# Reading a nanobody interface with a HigA antidote protein

The nanobody studied here covers a largely helical surface on a bacterial addiction module antidote protein of the HigA family. One stretch of helix near the target's N-terminus and another further along the chain, together with their flanking loops, present a mix of hydrophobic and polar side chains.

Target sequence: MIPTNRRLTHPGTILKEMYLKPQDVSLRALSEAAGISRKHLSRIVNGHVGISPEVAMKLAAALDTTPELWINAQRNVDMYDARQRLSEWKPTRVFGELQPLEGEARTAGRKSERR

Starting nanobody: DVQLVESGGGLVQPGGSLRLSCAASESIRNIPGMAWYRQGPGEQRELVAVIGISEYAYYADSVKGRFTISRDNAKNMVYLLMSNLRPEDTAVYYCNRNSGSPWGQGTQVTVSS

All structures and binding effects below come from computation, and none has been measured. Residues are numbered sequentially along each chain, not by an antibody scheme. Every substitution is in the nanobody, and each variant is built from and compared with the working design, the best one so far.

## 1. p.Gly33Gln

With p.Gly33Gln in CDR1, the nanobody is predicted to bind worse. Gly33 only grazes target Met18 and Tyr19, and the variant cannot be placed reliably on the target. A long polar side chain may be hard to accommodate with the surrounding residues as they stand.

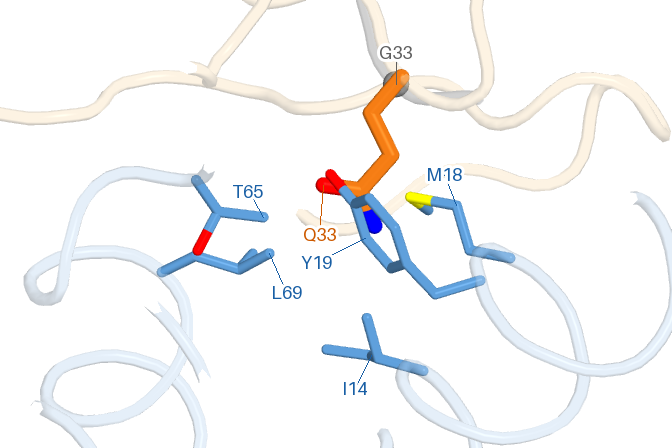
p.Gly33Gln is overlaid on the earlier pose near target Met18 and Tyr19, with the old side chain gray, the new one orange and target residues blue. The close-ups each come from a single predicted structure, whose polar contacts are dashed; the text counts only contacts that most of the models share.

## 2. p.Pro32Glu

The CDR1 substitution p.Pro32Glu is expected to hurt greatly. Pro32 rests against target Tyr19 and Gln23, whereas the glutamate variant has no dependable binding mode. Trading a compact ring for a flexible, charged side chain plausibly suits this contact poorly.

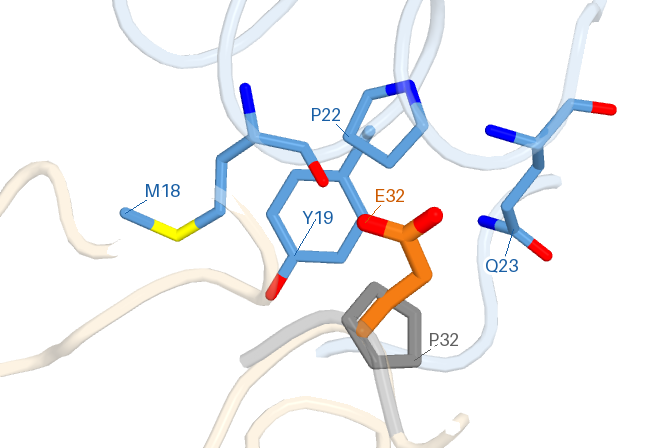
p.Pro32Glu is overlaid on the earlier pose beside target Tyr19, Pro22 and Gln23.

## 3. p.Gly52Val, p.Tyr56Val and p.Tyr59Asn

Together, p.Gly52Val, p.Tyr56Val and p.Tyr59Asn in CDR2 underperform badly in silico, and their placement is uncertain. In the working design, Tyr56 spreads across target Thr9, Thr13, Ile14 and Glu17, while Gly52 brushes target Met18 and Tyr59 brushes target Asn76. Valine probably cannot cover what the ring covers, but any of the substitutions could be responsible.

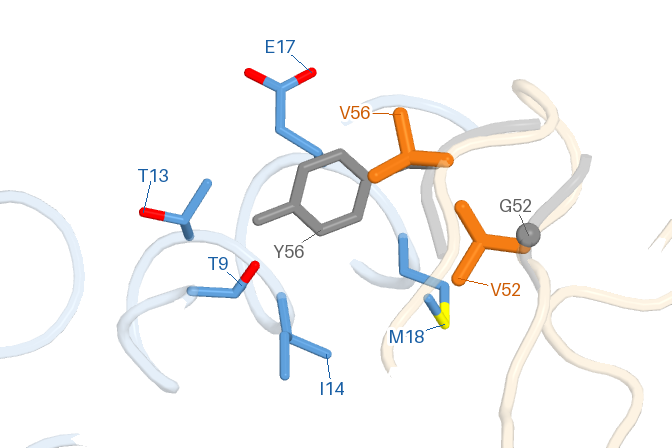
p.Tyr56Val and p.Gly52Val are overlaid on the earlier pose near target Thr13, Ile14, Glu17 and Met18.

## 4. p.Tyr58Asn

The p.Tyr58Asn variant is expected to be a much weaker binder. Tyr58, in CDR2, lies against target Ile14, Asn72 and Ala73, and hydrogen-bonds to target Asn76 and the backbone of Asn72 and Ala73. No trustworthy complex emerges with asparagine, which can form hydrogen bonds but likely lacks the necessary reach and surface.

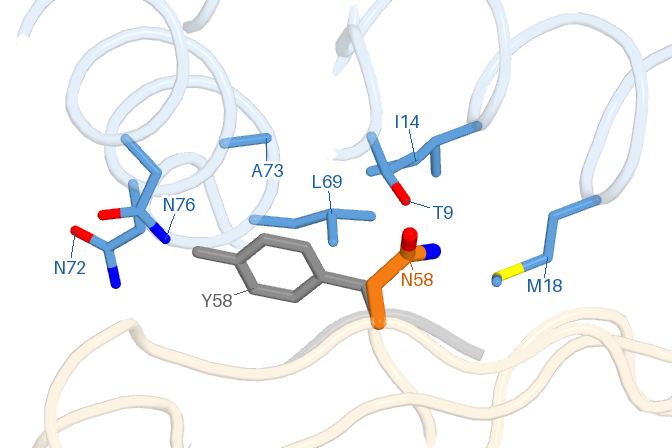
p.Tyr58Asn is overlaid on the earlier pose among target Ile14, Asn72, Ala73 and Asn76.

## 5. p.Gly33Val

In CDR1, p.Gly33Val is predicted to be neutral. Valine nestles against target Met18 and Tyr19, which glycine hardly reaches, but the nanobody also adopts a different pose. Added hydrophobic contact brings no net gain here, and the starting sequence remains the working design.

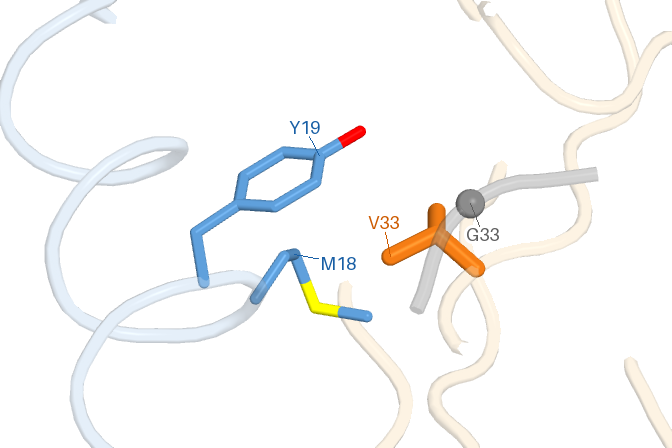
p.Gly33Val is shown with target Met18 and Tyr19.

## 6. p.Pro32Glu, p.Arg97Gln and p.Gly100Tyr

Combining p.Pro32Glu in CDR1 with p.Arg97Gln and p.Gly100Tyr in CDR3 is predicted to be strongly deleterious. The pose is unresolved. Glutamine cannot reproduce the salt bridge from Arg97 to target Asp64, and tyrosine adds bulk where Gly100 skims target Thr66. Since p.Pro32Glu already fares very poorly alone, the CDR3 substitutions cannot be judged separately.

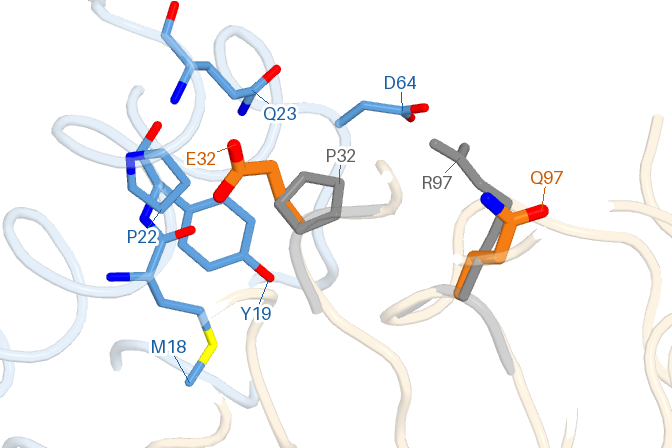
p.Pro32Glu and p.Arg97Gln are overlaid on the earlier pose with target Tyr19, Gln23 and Asp64.

## 7. p.Asn98Ile

The nanobody is predicted to bind far worse with p.Asn98Ile in CDR3. Asn98 hydrogen-bonds to target Tyr19 and pairs its backbone with that of target Thr66. Isoleucine has no polar side chain, and its branching may disturb the backbone pairing, though the model is too uncertain to show this.

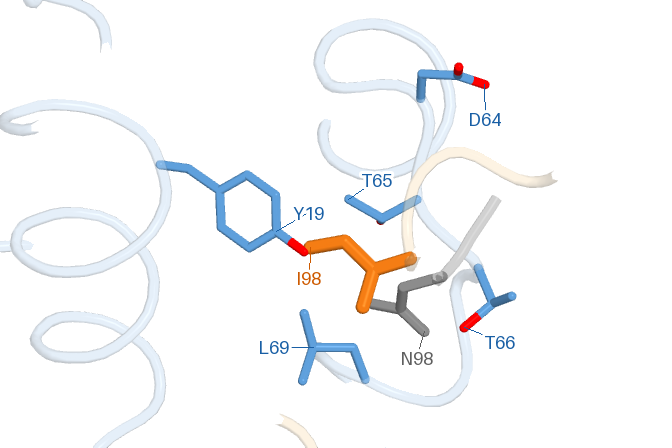
p.Asn98Ile is overlaid on the earlier pose near target Tyr19, Asp64 and Thr66.

## 8. p.Pro32Ala, p.Tyr56Ala and p.Ser99Lys

The combination of p.Pro32Ala, p.Tyr56Ala and p.Ser99Lys performs about as well as the working design in silico and is not kept. Ala32 preserves the contacts with target Tyr19 and Gln23, and Lys99 adds a salt bridge where serine simply touches target Asp64.

Ala56 gives up the tyrosine's patch for target Leu8. As the pose shifts, nanobody Glu55 forms a backbone hydrogen bond with target Arg6, and nanobody Ala57 does so with target Arg6 and Leu8. These gains may offset the lost ring.

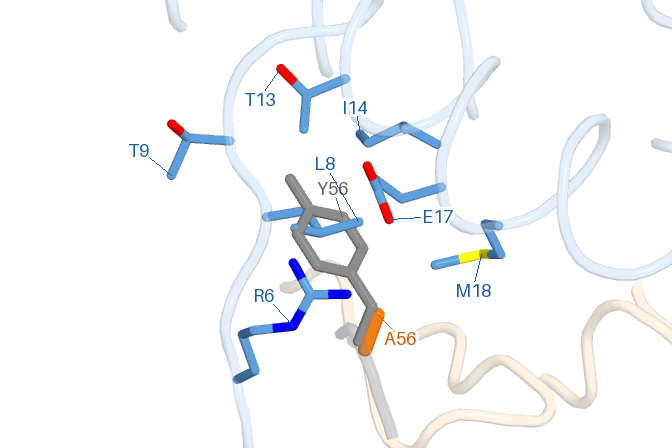
p.Tyr56Ala is shown with target Arg6, Leu8, Thr13, Ile14 and Glu17.

## 9. p.Tyr56Phe

In CDR2, p.Tyr56Phe is predicted to be beneficial. Phenylalanine retains the contacts with target Thr9, Thr13, Ile14 and Glu17 and also reaches target Met18. The tyrosine hydroxyl has no evident hydrogen-bond partner, so removing it probably lets the ring settle onto the helix without burying an unsatisfied polar group. This variant becomes the working design.

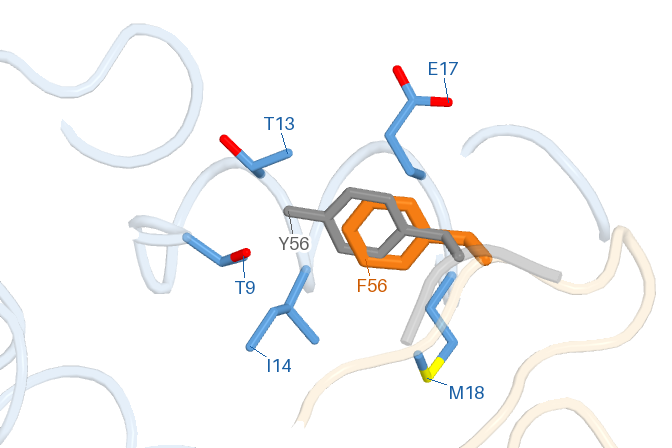
p.Tyr56Phe is shown with target Thr9, Thr13, Ile14, Glu17 and Met18.

## 10. p.Gly33Gln, p.Gly52Ala and p.Ser99Ala

A variant carrying p.Gly33Gln, p.Gly52Ala and p.Ser99Ala is expected to be a far weaker binder, with no reliable placement. Both glycines sit at the edge of target Met18, and Ser99 lies against target Asp64. The variant adds bulk at the first site and removes a hydroxyl at the second, and these effects cannot be separated here.

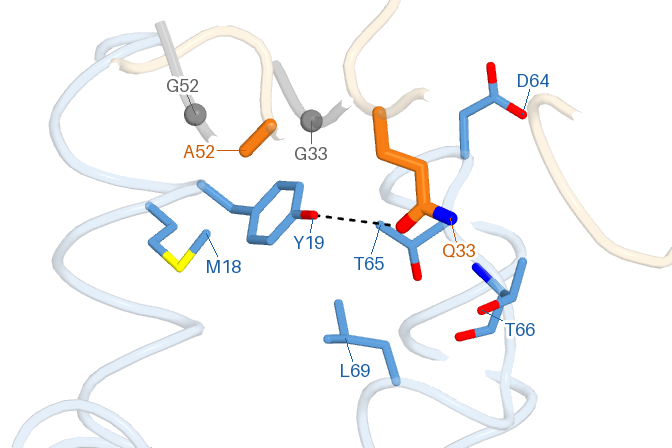
p.Gly33Gln and p.Gly52Ala are shown with target Met18 and Tyr19.

## 11. p.Ser99Ala

On its own, p.Ser99Ala in CDR3 is expected to hurt. Alanine loses serine's contact with target Asp64 and only skirts target Thr65 and Thr66, while nanobody Tyr58 loses its hydrogen bond to the backbone of target Ala73. In the framework, Glu46 gains a salt bridge to target Arg75 and Leu47 engages target Asn72, apparently without compensating. Position 99 seems to benefit from a polar side chain near the aspartate.

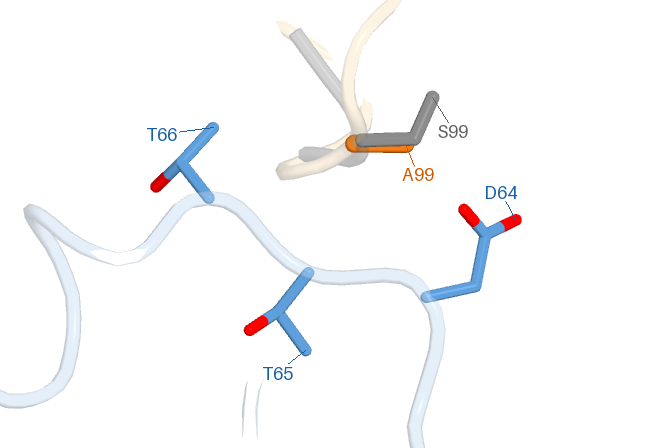
p.Ser99Ala is shown with target Asp64, Thr65 and Thr66.

## 12. p.Gly33Gln, p.Gly52Ala and p.Gly100Arg

The variant with p.Gly33Gln, p.Gly52Ala and p.Gly100Arg outperforms the working design in silico. Each replaces a glycine that makes only marginal contact. Gln33 lies against target Met18 and Tyr19 and hydrogen-bonds to the Met18 backbone, Ala52 sets its methyl group against the same methionine, and Arg100 forms a salt bridge with target Asp64.

The pose shifts as well. Nanobody Pro32 trades target Tyr19 for Pro22, and framework Asp61 gains a salt bridge to target Arg75 and a hydrogen bond to target Asn76. Nanobody Tyr37 loses its hydrogen bond to target Thr66, and Phe56 leaves target Ile14.

Gln33 is unfavorable alone in variant 1, and alongside Ala52 and Ala99 in variant 10, so its value seems to depend on context. Arg100 may stabilize a pose that accommodates it, but no variant isolates the arginine. All three substitutions join Phe56 in the working design.

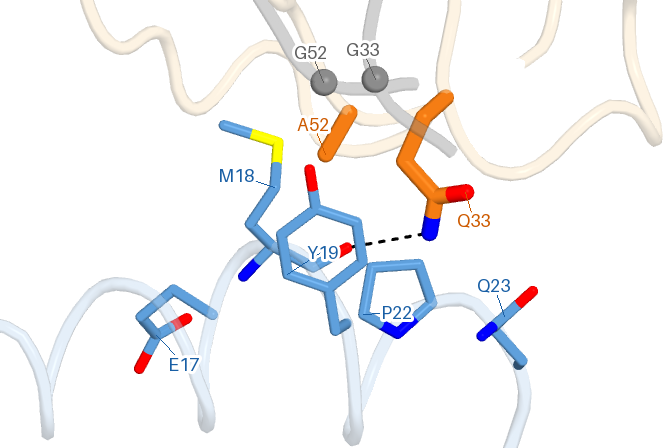
p.Gly33Gln and p.Gly52Ala are shown with target Met18, Tyr19 and Pro22.

## 13. p.Tyr58Phe

In CDR2, p.Tyr58Phe is predicted to be highly deleterious. The ring keeps the contacts Tyr58 now makes with target Thr9 and Ile14 and adds target Ala73, while nanobody Gln33 gains a hydrogen bond to target Gln23. The local contacts do not explain the loss.

The cost may lie in CDR3, where Ser99 loses its hydrogen bond to the backbone of target Asp64 and its contact with target Thr65, and Arg100 fits less closely against Asp64. Removing a hydroxyl, predicted to help at position 56, does not transfer to this position.

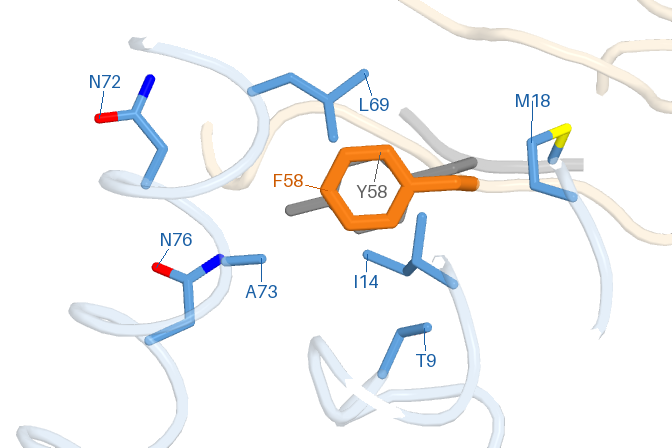
p.Tyr58Phe is shown with target Thr9, Ile14, Asn72, Ala73 and Asn76.

## 14. p.Val50Leu, p.Tyr58Met and p.Ser99Phe

With p.Val50Leu, p.Tyr58Met and p.Ser99Phe, the nanobody is predicted to bind much worse. Leu50 adds target Ile14 to valine's contact with Met18, and Met58 spreads beyond tyrosine's partners to target Leu8, Thr13 and Met18. Phe99 abandons target Asp64 and Thr65 for Glu68, Leu69 and a backbone hydrogen bond to Thr66.

In the shifted pose, nanobody Asn98 gains hydrogen bonds to target Tyr19 and Thr66, but Gln33 loses its bond to the target Met18 backbone. Nanobody Pro32 and Leu47 also part from target Pro22 and Leu69, respectively. Broader hydrophobic contact seemingly fails to repay these losses, though no single substitution can be blamed.

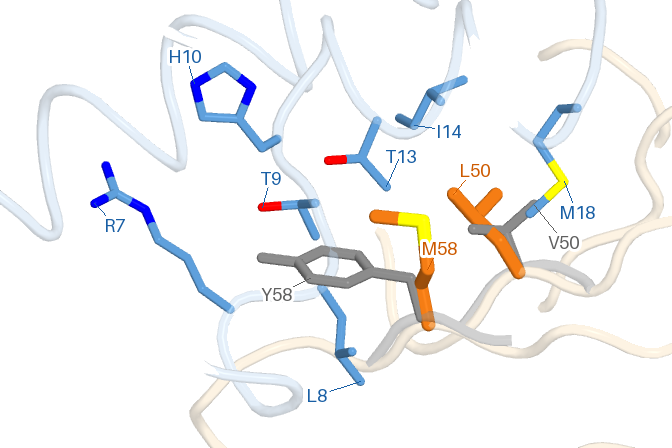
p.Tyr58Met and p.Val50Leu are shown near target Leu8, Thr9, Ile14 and Met18, with the old binder overlaid on the new pose.

## 15. p.Ile28Leu

The CDR1 substitution p.Ile28Leu is expected to make little difference. Neither isomer touches the target consistently, which fits that outcome. Framework Lys64 gains a hydrogen bond to the backbone of target Arg7 without a net benefit, and the working design keeps Ile28.

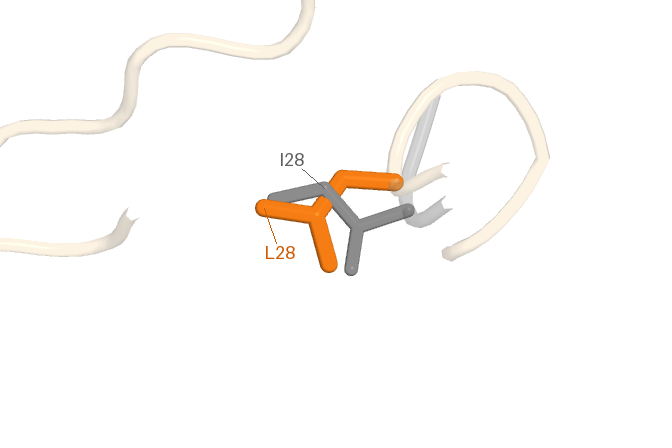
p.Ile28Leu is shown with no target residue close enough to draw.

## 16. p.Ser54Ala

In CDR2, p.Ser54Ala underperforms severely in silico and leaves the binding mode in doubt. Ser54 makes only glancing contact with target Glu17, too little to account for the result. Its hydroxyl may help shape the loop, but that is conjecture.

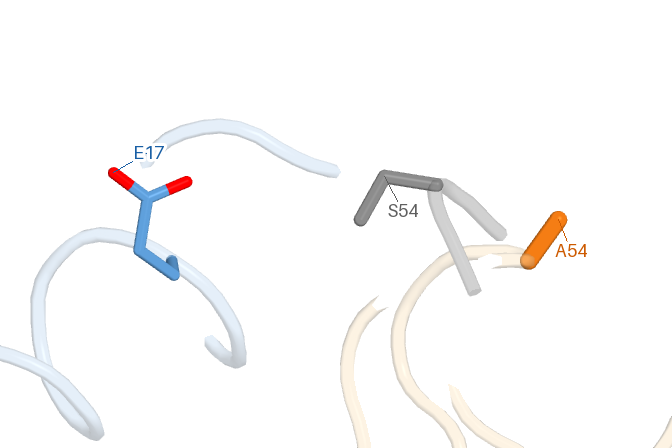
p.Ser54Ala is overlaid on the earlier pose near target Glu17.

## 17. p.Ala52Leu, p.Tyr58Arg and p.Ser99Asn

Introducing p.Ala52Leu, p.Tyr58Arg and p.Ser99Asn is expected to hurt considerably, and no credible pose results. Leucine may crowd target Met18 where alanine fits, arginine puts a charge where tyrosine meets target Thr9 and Ile14, and asparagine may disturb serine's bond to the target Asp64 backbone. Their individual contributions are unknown.

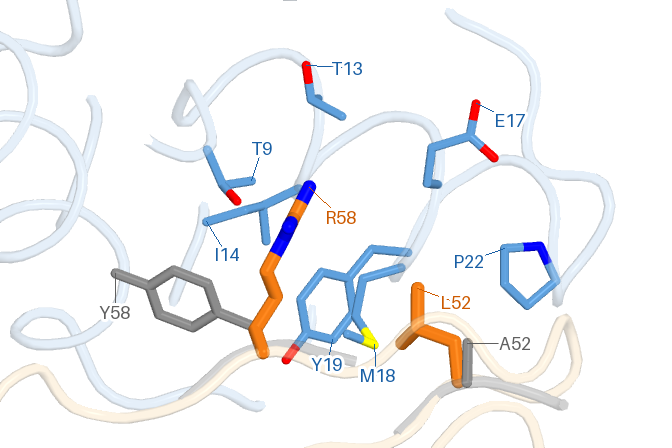
p.Tyr58Arg and p.Ala52Leu are overlaid on the earlier pose near target Thr9, Ile14 and Met18.

## The resulting design

The best design is variant 12, carrying p.Gly33Gln, p.Gly52Ala, p.Tyr56Phe and p.Gly100Arg. It is predicted to bind far better than the starting nanobody, and its interface is modelled with confidence.

Final nanobody: DVQLVESGGGLVQPGGSLRLSCAASESIRNIPQMAWYRQGPGEQRELVAVIAISEFAYYADSVKGRFTISRDNAKNMVYLLMSNLRPEDTAVYYCNRNSRSPWGQGTQVTVSS

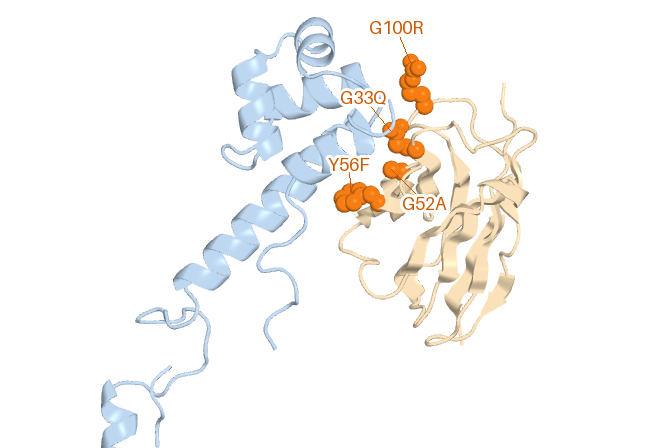
The whole final complex shows the target in pale blue and the binder in pale orange, with side chains that differ from the start as orange spheres.

## What this target wants from a binder

The predictions favor a close, mostly nonpolar fit around target Met18, supplied by nanobody Val50, Ala52 and Phe56. Gln33 adds a hydrogen bond to that residue's backbone, but is favored only in combination with Ala52 and Arg100. Nearby, nanobody Pro32 and Ile53 meet target Pro22, and Tyr58 covers target Thr9 and Ile14. The preferred aromatic residues are phenylalanine at 56 and tyrosine at 58, where every replacement tried, alone or in combination, is predicted to bind far worse.

Around target Asp64, the predictions favor polar and positive CDR3 side chains: Asn98 and Ser99 for hydrogen bonds and Arg100 for a salt bridge. The framework completes the interface, with Leu47 against target Leu69 and Asp61 paired with target Arg75 and Asn76.

The models argue against glutamate at nanobody position 32, isoleucine at 98, and alanine at 54 or 99. Side chains larger than alanine at 52 also warrant caution, although they appear only in combinations. Extra contacts alone do not ensure better predicted binding, so each substitution is best judged by its effect on the whole interface.